Client: The target is a DUF192 domain-containing protein, with this sequence: MGTWRNGIGSFTVEGRGEAVDLEIAASYGTRRRGLLGRDGIDGALLITPCSSVHTFRMRMTIDVAYLDRELRVLHVHTLKPGRLSRPRPRARHVLESGAGTMERWGIRPGARLTVETREKQEDR

The starting nanobody, numbered sequentially along its chain, is: QVQLQESGGGLVQAGGSLRLSCKASGILVRYSIMTWYRQAPGKERELVALILPDGFTHTVDSVKGRFTISRDNVQNTVYLEMNNLKPEDTAVYYCNANDKLDGYQYWGQGTQVTVSS

The predicted pose of the binder on its target:
């Protein structure tokens, strides 16, 4: 398994069948930006490596899941703009999405995610 | 081997000032979310101030206007300038680095600030 790269893909929660669209932020610049400047997201954003989240200057409330190295959910909660998450030493990835979405997808502590990545394609 | 070393604490009279320093090695503060926390006896550790890699700063309401966080990328050091200190500011102050290059978080050992009335 190689190093994570910026791109797109999908994830599933073990025990559930539905794949959810995923954006992947792996470069410093994309990880630093997160969802800043957005009013929403279809699906979720995986930020990796990452162990904490801030929402300063964000325009949306988000759901956040903290994942260990094996993509198991350590904690999940909702963050309003202007917040900094508590330190979580075991977190290695962060998943962000629109408020209320993670409950619908069955993301809760102990759940494990499987991620499928796709290479970016340039149309034209 | 990342290390964060706080310094500058001590005993000061109410109304006085202190400047805390957090010198980092093994990471670059420029690429980190740098945060000061404090913990008074019998209380939970609480956020005081932070500075983001792009230079945006935030201080919590209880110290707004009195405390200022800043950063020196050449010295790889973060500061907390504390003015008009009050007895309720008495606590151990901790530096935390969330290094955005490696994704890990690091803690210093803390420095005691005691404000006498």
């Amino acid at each position: 398994m190689g190093t994570w790269r910026n791109g797109i893909g999908s994830f599933t929660v073990e025990g559930r069948g539905e794949a959810v669209d995923l954006e992947i932020a792996a470069s410093y610049g994309t990880r630093r930006r997160g969802l800043l400047g957005r009013d929403g997201i279809d699906g979720a954003l995986l930020i990796t490596p990452c162990s904490s989240v801030h929402t300063f200057r964000m325009r949306m409330t988000i759901d956040v899941a903290y994942l260990d190295r094996e993509l198991r959910v350590l904690h999940v909660h909702t963050l309003k703009p202007g917040r900094l998450s508590r330190p979580r030493p075991r977190a290695r990835h962060v998943l962000e999405s629109g408020a209320g979405t993670m409950e619908r997808w069955g993301i809760r502590p102990g759940a494990r995610l499987t991620v499928e990545t796709r290479e970016k394609q340039e149309d034209r | 081997q990342v290390q964060l070393q706080e310094s500058g604490g001590g005993l000061v009279q109410a109304g006085g000032s202190l400047r805390l320093s957090c010198k980092a090695s093994g990471i670059l503060v420029r690429y980190s979310i740098m945060t000061w926390y404090r913990q008074a006896p019998g209380k939970e550790r609480e956020l005081v101030a932070l500075i983001l890699p792009d230079g945006f700063t935030h201080t919590v309401d209880s110290v707004k206007g009195r405390f200022t966080i800043s950063r020196d990328n050449v010295q790889n050091t973060v500061y907390l300038e504390m003015n008009n200190l009050k007895p309720e500011d008495t606590a151990v102050y901790y530096c935390n680095a969330n290094d955005k290059l490696d994704g890990y978080q690091y803690w210093g050992q803390g420095t005691q600030v005691t404000v006498s009335s």

Consultant: Every structure and binding outcome here is a computer prediction, not a measurement.

Client: The first trial gives the binder serine in place of Asn98 and aspartate in place of Tyr104, both in CDR3. What happens?

Consultant: Asn98 hydrogen-bonds to the target's Ser52, and Tyr104 rests against its Arg92. The variant comes out behind the starting design in the prediction. Ser98 only grazes the target's Pro87, Asp104 finds no lasting partner, and the binder repositions. The shorter side chains probably cannot maintain the original contacts.

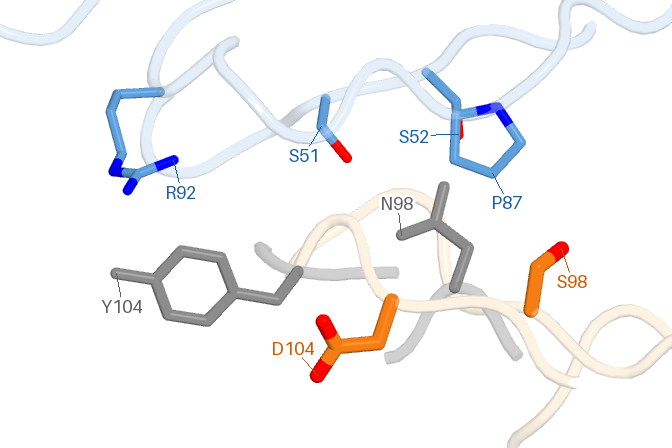
Serine replaces Asn98 and aspartate replaces Tyr104 near the target's Ser51, Ser52, Pro87 and Arg92, with old side chains gray, new ones orange and target residues blue. Dashes in these pictures mark polar contacts in a single prediction; only those that persist from model to model count as bonds in the text.

Client: What about histidine in place of Tyr31 and arginine in place of Gly103?

Consultant: Tyr31, in CDR1, meets the target's Tyr28, while Gly103 hydrogen-bonds through its backbone to the target's Ser51. The modelled interface deteriorates sharply, leaving no reliable binding arrangement. Arginine may crowd a close backbone approach, though either mutation could be responsible.

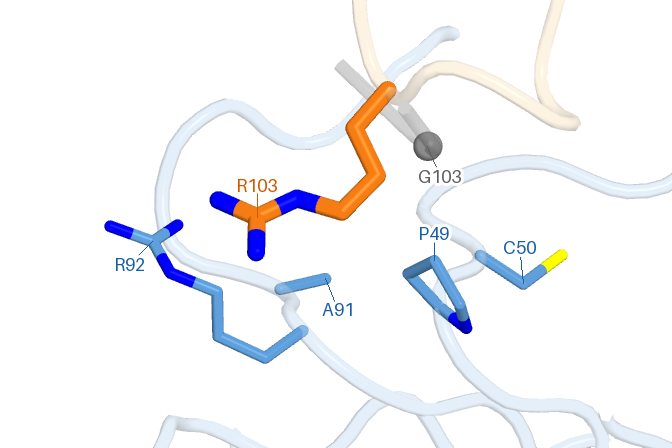
Arginine replaces Gly103 beside the target's Pro49, Cys50, Ala91 and Arg92.

Client: And tyrosine in place of Leu50, with isoleucine in place of the binder's Phe56?

Consultant: Both sit in CDR2 and touch the target's own Phe56. Leu50 also reaches the target's Leu84, and the binder's Phe56 its Arg57. This pair badly underperforms in silico, with no trustworthy placement. Reshaping both residues plausibly spoils a largely hydrophobic fit.

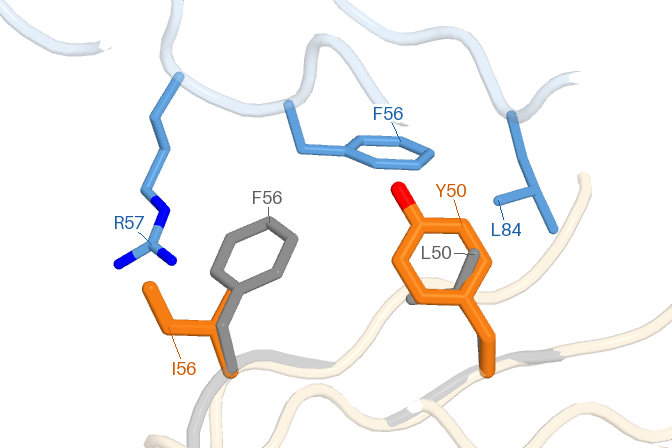
Tyrosine replaces Leu50 and isoleucine replaces Phe56, overlaid on the earlier pose by the target's Phe56, Arg57 and Leu84.

Client: Suppose the binder has proline in place of Phe56 and aspartate in place of Tyr104.

Consultant: Those rings lie against the target's Phe56 and Arg57, and its Arg92, respectively. The prediction puts the variant far behind, and its position is uncertain. Aromatic faces pair well with arginine, so losing both may be costly, and proline also constrains the backbone.

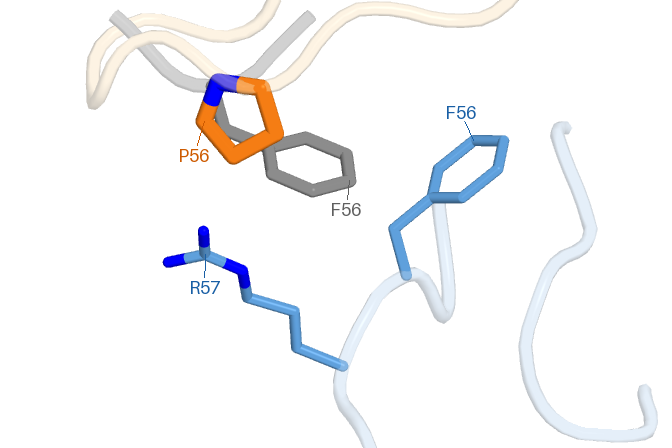
Proline replaces the binder's Phe56 near the target's Phe56 and Arg57.

Client: How do valine in place of Phe56 and histidine in place of Tyr104 compare?

Consultant: The same ring contacts are at stake, and the variant falls far behind in the prediction. No dependable complex emerges. Valine is hydrophobic and histidine aromatic, but both may offer too little surface.

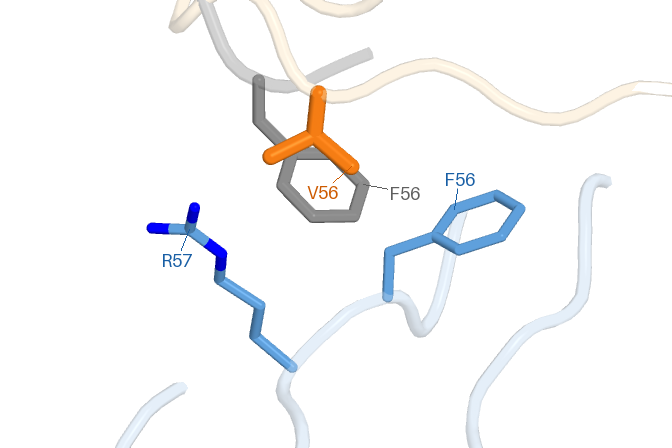
Valine replaces the binder's Phe56 near the target's Phe56 and Arg57.

Client: What of tyrosine in place of Asn96 and phenylalanine in place of Leu101?

Consultant: In CDR3, Asn96 just brushes the target's Pro87, and Leu101 leans on its Tyr28. The modelled interface deteriorates severely. The binder cannot be placed with confidence, so crowding by the larger rings is only a guess.

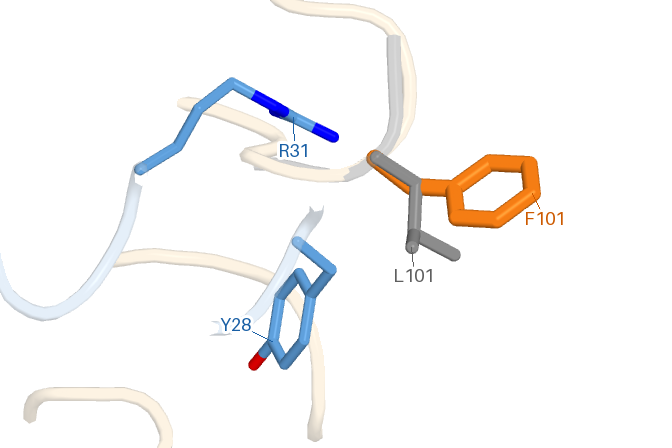
Phenylalanine replaces Leu101 near the target's Tyr28 and Arg31.

Client: Next comes arginine in place of the binder's Phe56 and proline in place of Asn98.

Consultant: The ring touches the target's Phe56 and Arg57, and Asn98 bonds to its Ser52. In silico the variant underperforms by a wide margin, without a credible binding position. Arginine would bring like charge toward Arg57, and proline cannot donate a hydrogen bond, so both are suspects.

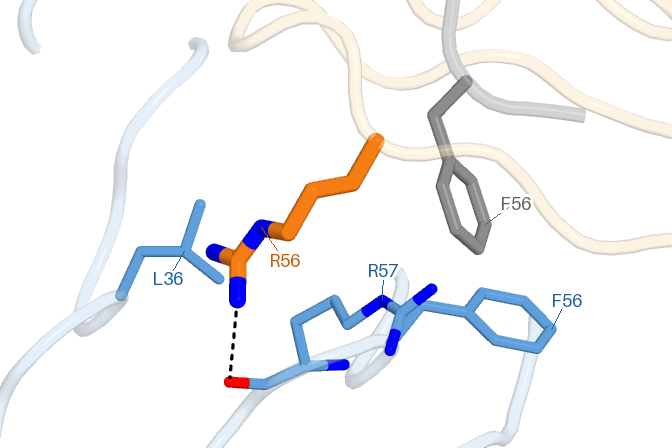
Arginine replaces the binder's Phe56 near the target's Leu36, Phe56 and Arg57.

Client: And alanine in place of Asp54, with leucine in place of Gly103?

Consultant: Asp54, in CDR2, forms a salt bridge with the target's Arg57, and Gly103 bonds to its Ser51. This comes out far behind in the prediction, again with no reliable placement. The lost charge, the added bulk or both could explain it.

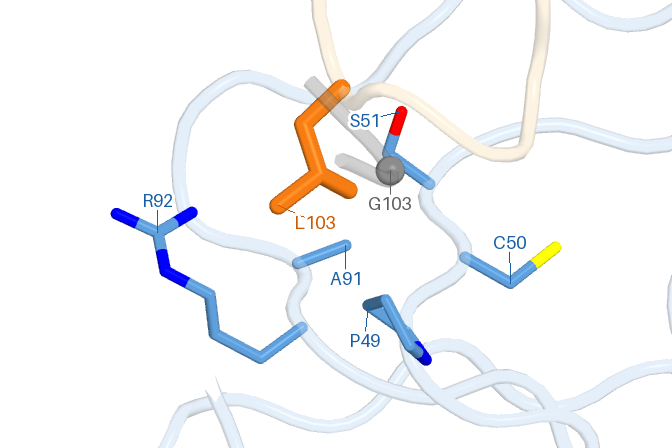
Leucine replaces Gly103 among the target's Pro49, Cys50, Ser51, Ala91 and Arg92.

Client: What about glutamate in place of Asp54 and tryptophan in place of Phe56?

Consultant: The original pair shares the target's Arg57, through charge and ring contact respectively, and the ring also meets the target's Phe56. The variant underperforms in silico. Yet Glu54 forms salt bridges with the target's Arg32 and Arg57, and Trp56 keeps the old ring's partners. The contacts do not explain the decline.

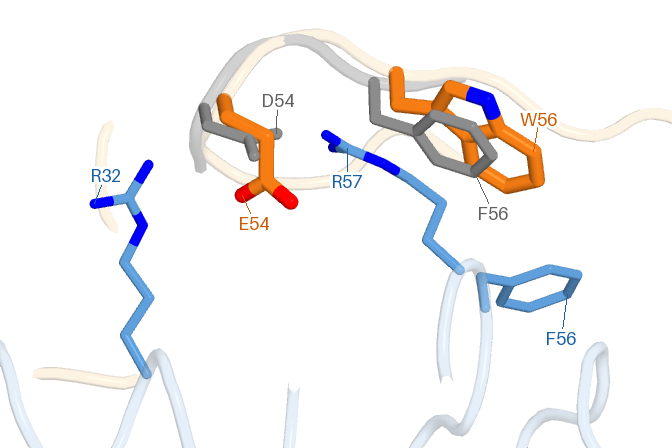
Glutamate replaces Asp54 and tryptophan replaces Phe56 near the target's Arg32, Phe56 and Arg57.

Client: What does alanine in place of Gly103 do alone?

Consultant: Glycine's backbone bonds to the target's Ser51. With alanine, the modelled interface deteriorates. The binder moves, Ala103 trades Ser51 for the target's Pro89, and the binder's Lys100 leaves the target's Tyr28. Even a methyl group apparently disturbs this version of the loop, so the starting design remains the running best.

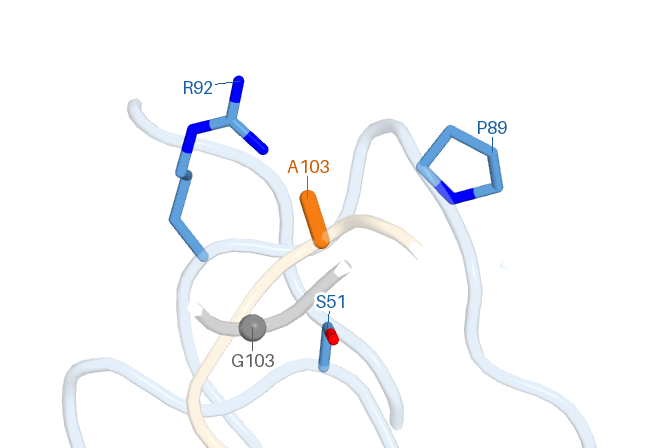
Alanine replaces Gly103 near the target's Ser51, Pro89 and Arg92, with the old binder overlaid on the new pose.

Client: And glutamine in place of Lys100, together with alanine in place of Gly103?

Consultant: Lys100 lies against the target's Tyr28 and bonds through its backbone to Arg31, while Gly103 holds the target's Ser51. The pair comes out ahead in the prediction and becomes the running best.

Gln100 keeps lysine's contacts. Ala103 nestles against the target's Pro49 and Cys50, with backbone bonds to Ser51 and Arg92. The binder's Asn98 and Asp102 gain bonds to Ser51 and Arg92, respectively. Since alanine alone loses, glutamine makes the difference in its presence, perhaps by removing positive charge near the target's arginines.

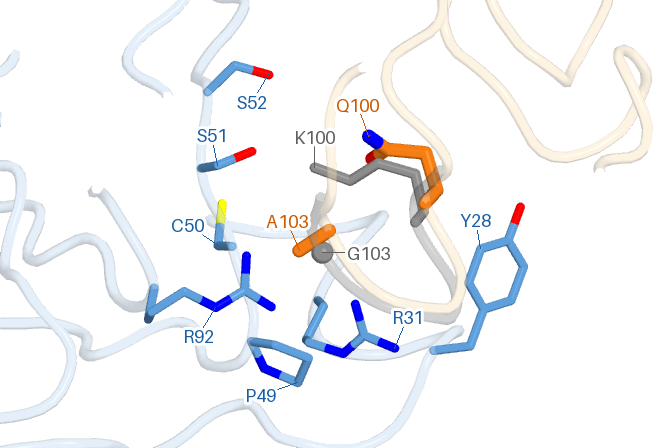
Glutamine replaces Lys100 and alanine replaces Gly103 near the target's Tyr28, Arg31, Pro49, Cys50, Ser51, Ser52 and Arg92.

Client: From that design, what about phenylalanine in place of Ala103?

Consultant: Alanine touches the target's Pro49 and Cys50 and bonds to Ser51 and Arg92. The mutation heavily underperforms in silico. Phe103 still reaches Pro49, Ser51 and Arg92, but loses Cys50 and the backbone bond to Arg92. The binder's framework Tyr37 also leaves the target's Pro87, and Gln100 leaves Tyr28, suggesting the ring is too bulky for the loop to sit closely.

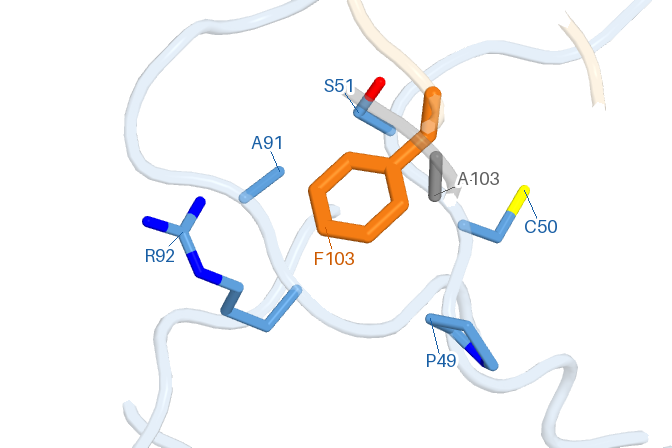
Phenylalanine replaces Ala103 among the target's Pro49, Cys50, Ser51, Ala91 and Arg92.

Client: How do serine in place of Asn98 and aspartate in place of Tyr104 fare on this running best?

Consultant: Asn98 now bonds to the target's Ser51 and Ser52, and Tyr104 still meets its Arg92. The modelled interface deteriorates here too. Neither replacement holds a contact, and the binder slides to a different position. Opposite charge alone is apparently not enough for aspartate to engage Arg92.

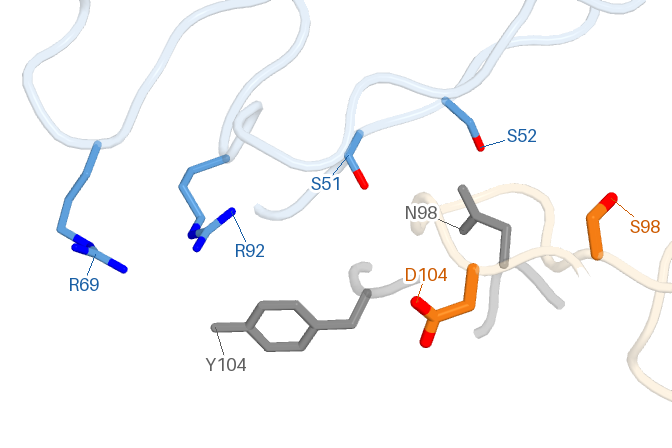
Serine replaces Asn98 and aspartate replaces Tyr104, shown with the target's Ser51, Ser52, Arg69 and Arg92.

Client: What about valine in place of His58 and glutamine in place of Asn98?

Consultant: His58, in CDR2, touches the target's Phe56, and Asn98 bonds to its Ser51 and Ser52. The prediction places this variant behind. Val58 retains the Phe56 contact, but Gln98 gives up the serines for the target's Pro87 as the binder resettles. Asparagine's length may suit those bonds, although valine could share the blame.

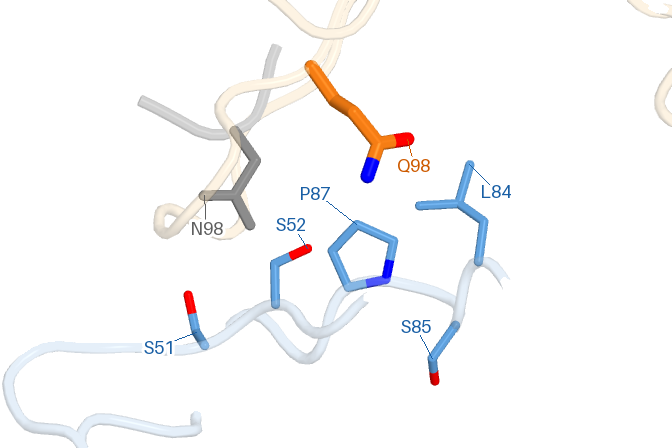
Glutamine replaces Asn98 near the target's Ser51, Ser52, Leu84, Ser85 and Pro87.

Client: And aspartate in place of Pro53, with glutamate in place of Asp54?

Consultant: In CDR2, Pro53 hardly reaches the target's Tyr28, while Asp54 pairs with its Arg57. The modelled interface improves, and both mutations join the running best. Asp53 hydrogen-bonds to Tyr28, and Glu54 keeps the salt bridge while resting against the target's Arg32. Acidic groups plausibly suit this arginine-rich patch, but neither mutation is tested alone, and Glu54 earlier loses alongside Trp56.

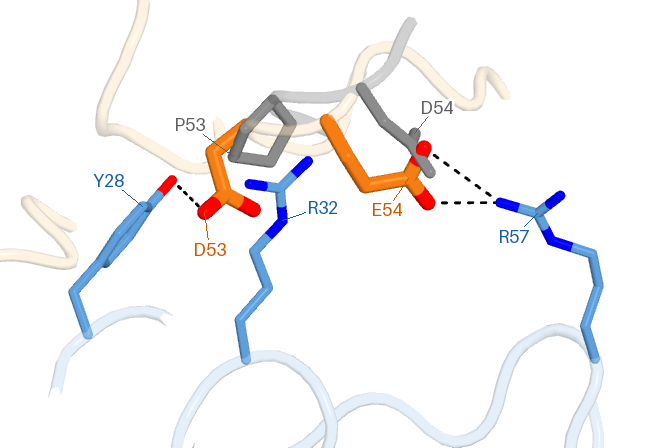
Aspartate replaces Pro53 and glutamate replaces Asp54 near the target's Tyr28, Arg32 and Arg57.

Client: What happens with methionine in place of Ala103?

Consultant: Alanine sits against the target's Pro49 and Cys50, its backbone bonded to Ser51 and Arg92. Methionine comes out far behind in the prediction. It touches the same residues but loses those hydrogen bonds, and the displaced binder's Tyr31 and Asp53 part from the target's Tyr28. Even a flexible side chain seems too large here.

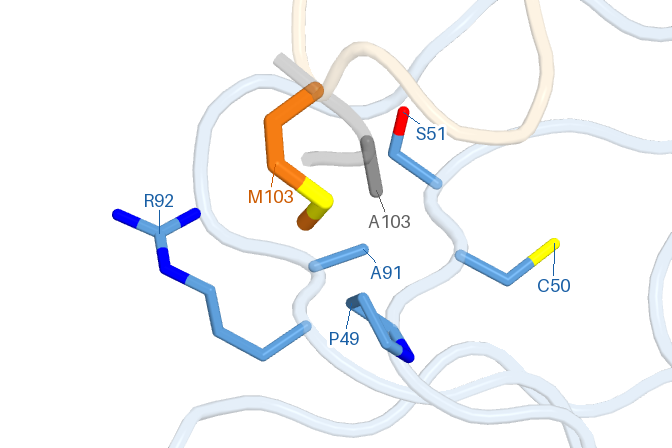
Methionine replaces Ala103 among the target's Pro49, Cys50, Ser51, Ala91 and Arg92.

Client: And phenylalanine in place of Gln105?

Consultant: This CDR3 glutamine bonds to the target's Ser51 and touches its Pro87. The variant outperforms in silico and becomes the running best. Phe105 gives up the hydrogen bond but spreads across the target's Ser51, Pro87, Arg88 and Pro89, while the binder's Asp53 gains contact with Arg32. A broad ring probably covers this proline-rich loop better than an amide does.

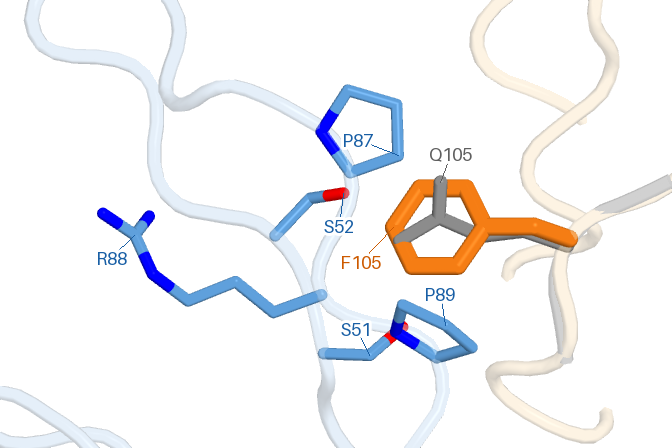
Phenylalanine replaces Gln105 near the target's Ser51, Ser52, Pro87, Arg88 and Pro89.

Client: What about glycine in place of Tyr31 and asparagine in place of Asp102?

Consultant: Tyr31 leans on the target's Tyr28, and Asp102 bonds through its backbone to the target's Arg92. The modelled interface deteriorates greatly. Gly31 has no stable contact, whereas Asn102 keeps the backbone bond. New salt bridges from the binder's Asp53 and Glu54 to the target's Arg32 do not compensate. The missing ring is a likely cause, though the lost negative charge may also matter.

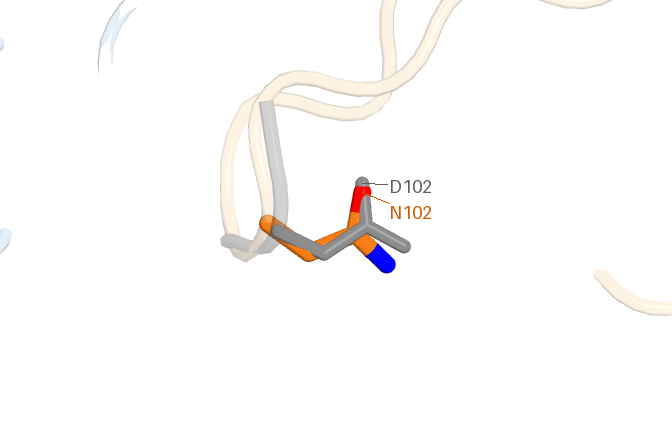
Asparagine replaces Asp102, with no target residue close enough to be drawn.

Client: Which design is best overall?

Consultant: The one carrying Asp53, Glu54, Gln100, Ala103 and Phe105. It comes out far ahead of the start in the prediction, with a confidently modelled interface. Its sequence is: QVQLQESGGGLVQAGGSLRLSCKASGILVRYSIMTWYRQAPGKERELVALILDEGFTHTVDSVKGRFTISRDNVQNTVYLEMNNLKPEDTAVYYCNANDQLDAYFYWGQGTQVTVSS

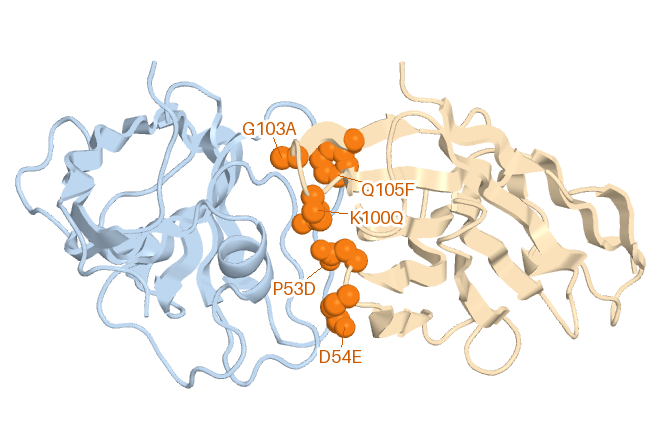
The whole final complex, with the target pale blue, the binder pale orange and the side chains that differ from the start as orange spheres.

Client: So what does this target want from a binder?

Consultant: The predictions favor a CDR3 lying close against the target's Pro49 to Ser52 loop and Arg92. In the best design, Asn98 bonds to the serines, Tyr104 meets Arg92, and a small Ala103, paired with neutral Gln100, leaves room for backbone hydrogen bonds. An aromatic ring at binder position 105 covers the target's Pro87 to Pro89, with framework Tyr37 and Trp107 also against Pro87.

They also favor acidic side chains at binder positions 53 and 54, facing the target's Tyr28, Arg32 and Arg57. The binder's Tyr31 and Leu101 cover Tyr28, while its Leu50 and Phe56 make hydrophobic contact with the target's Phe56.

The clearest thing to avoid is bulk at binder position 103. Every variant replacing Tyr31, Phe56, Asn98 or Tyr104 also falls behind in the prediction, so keeping them is prudent, although each is changed only alongside another mutation.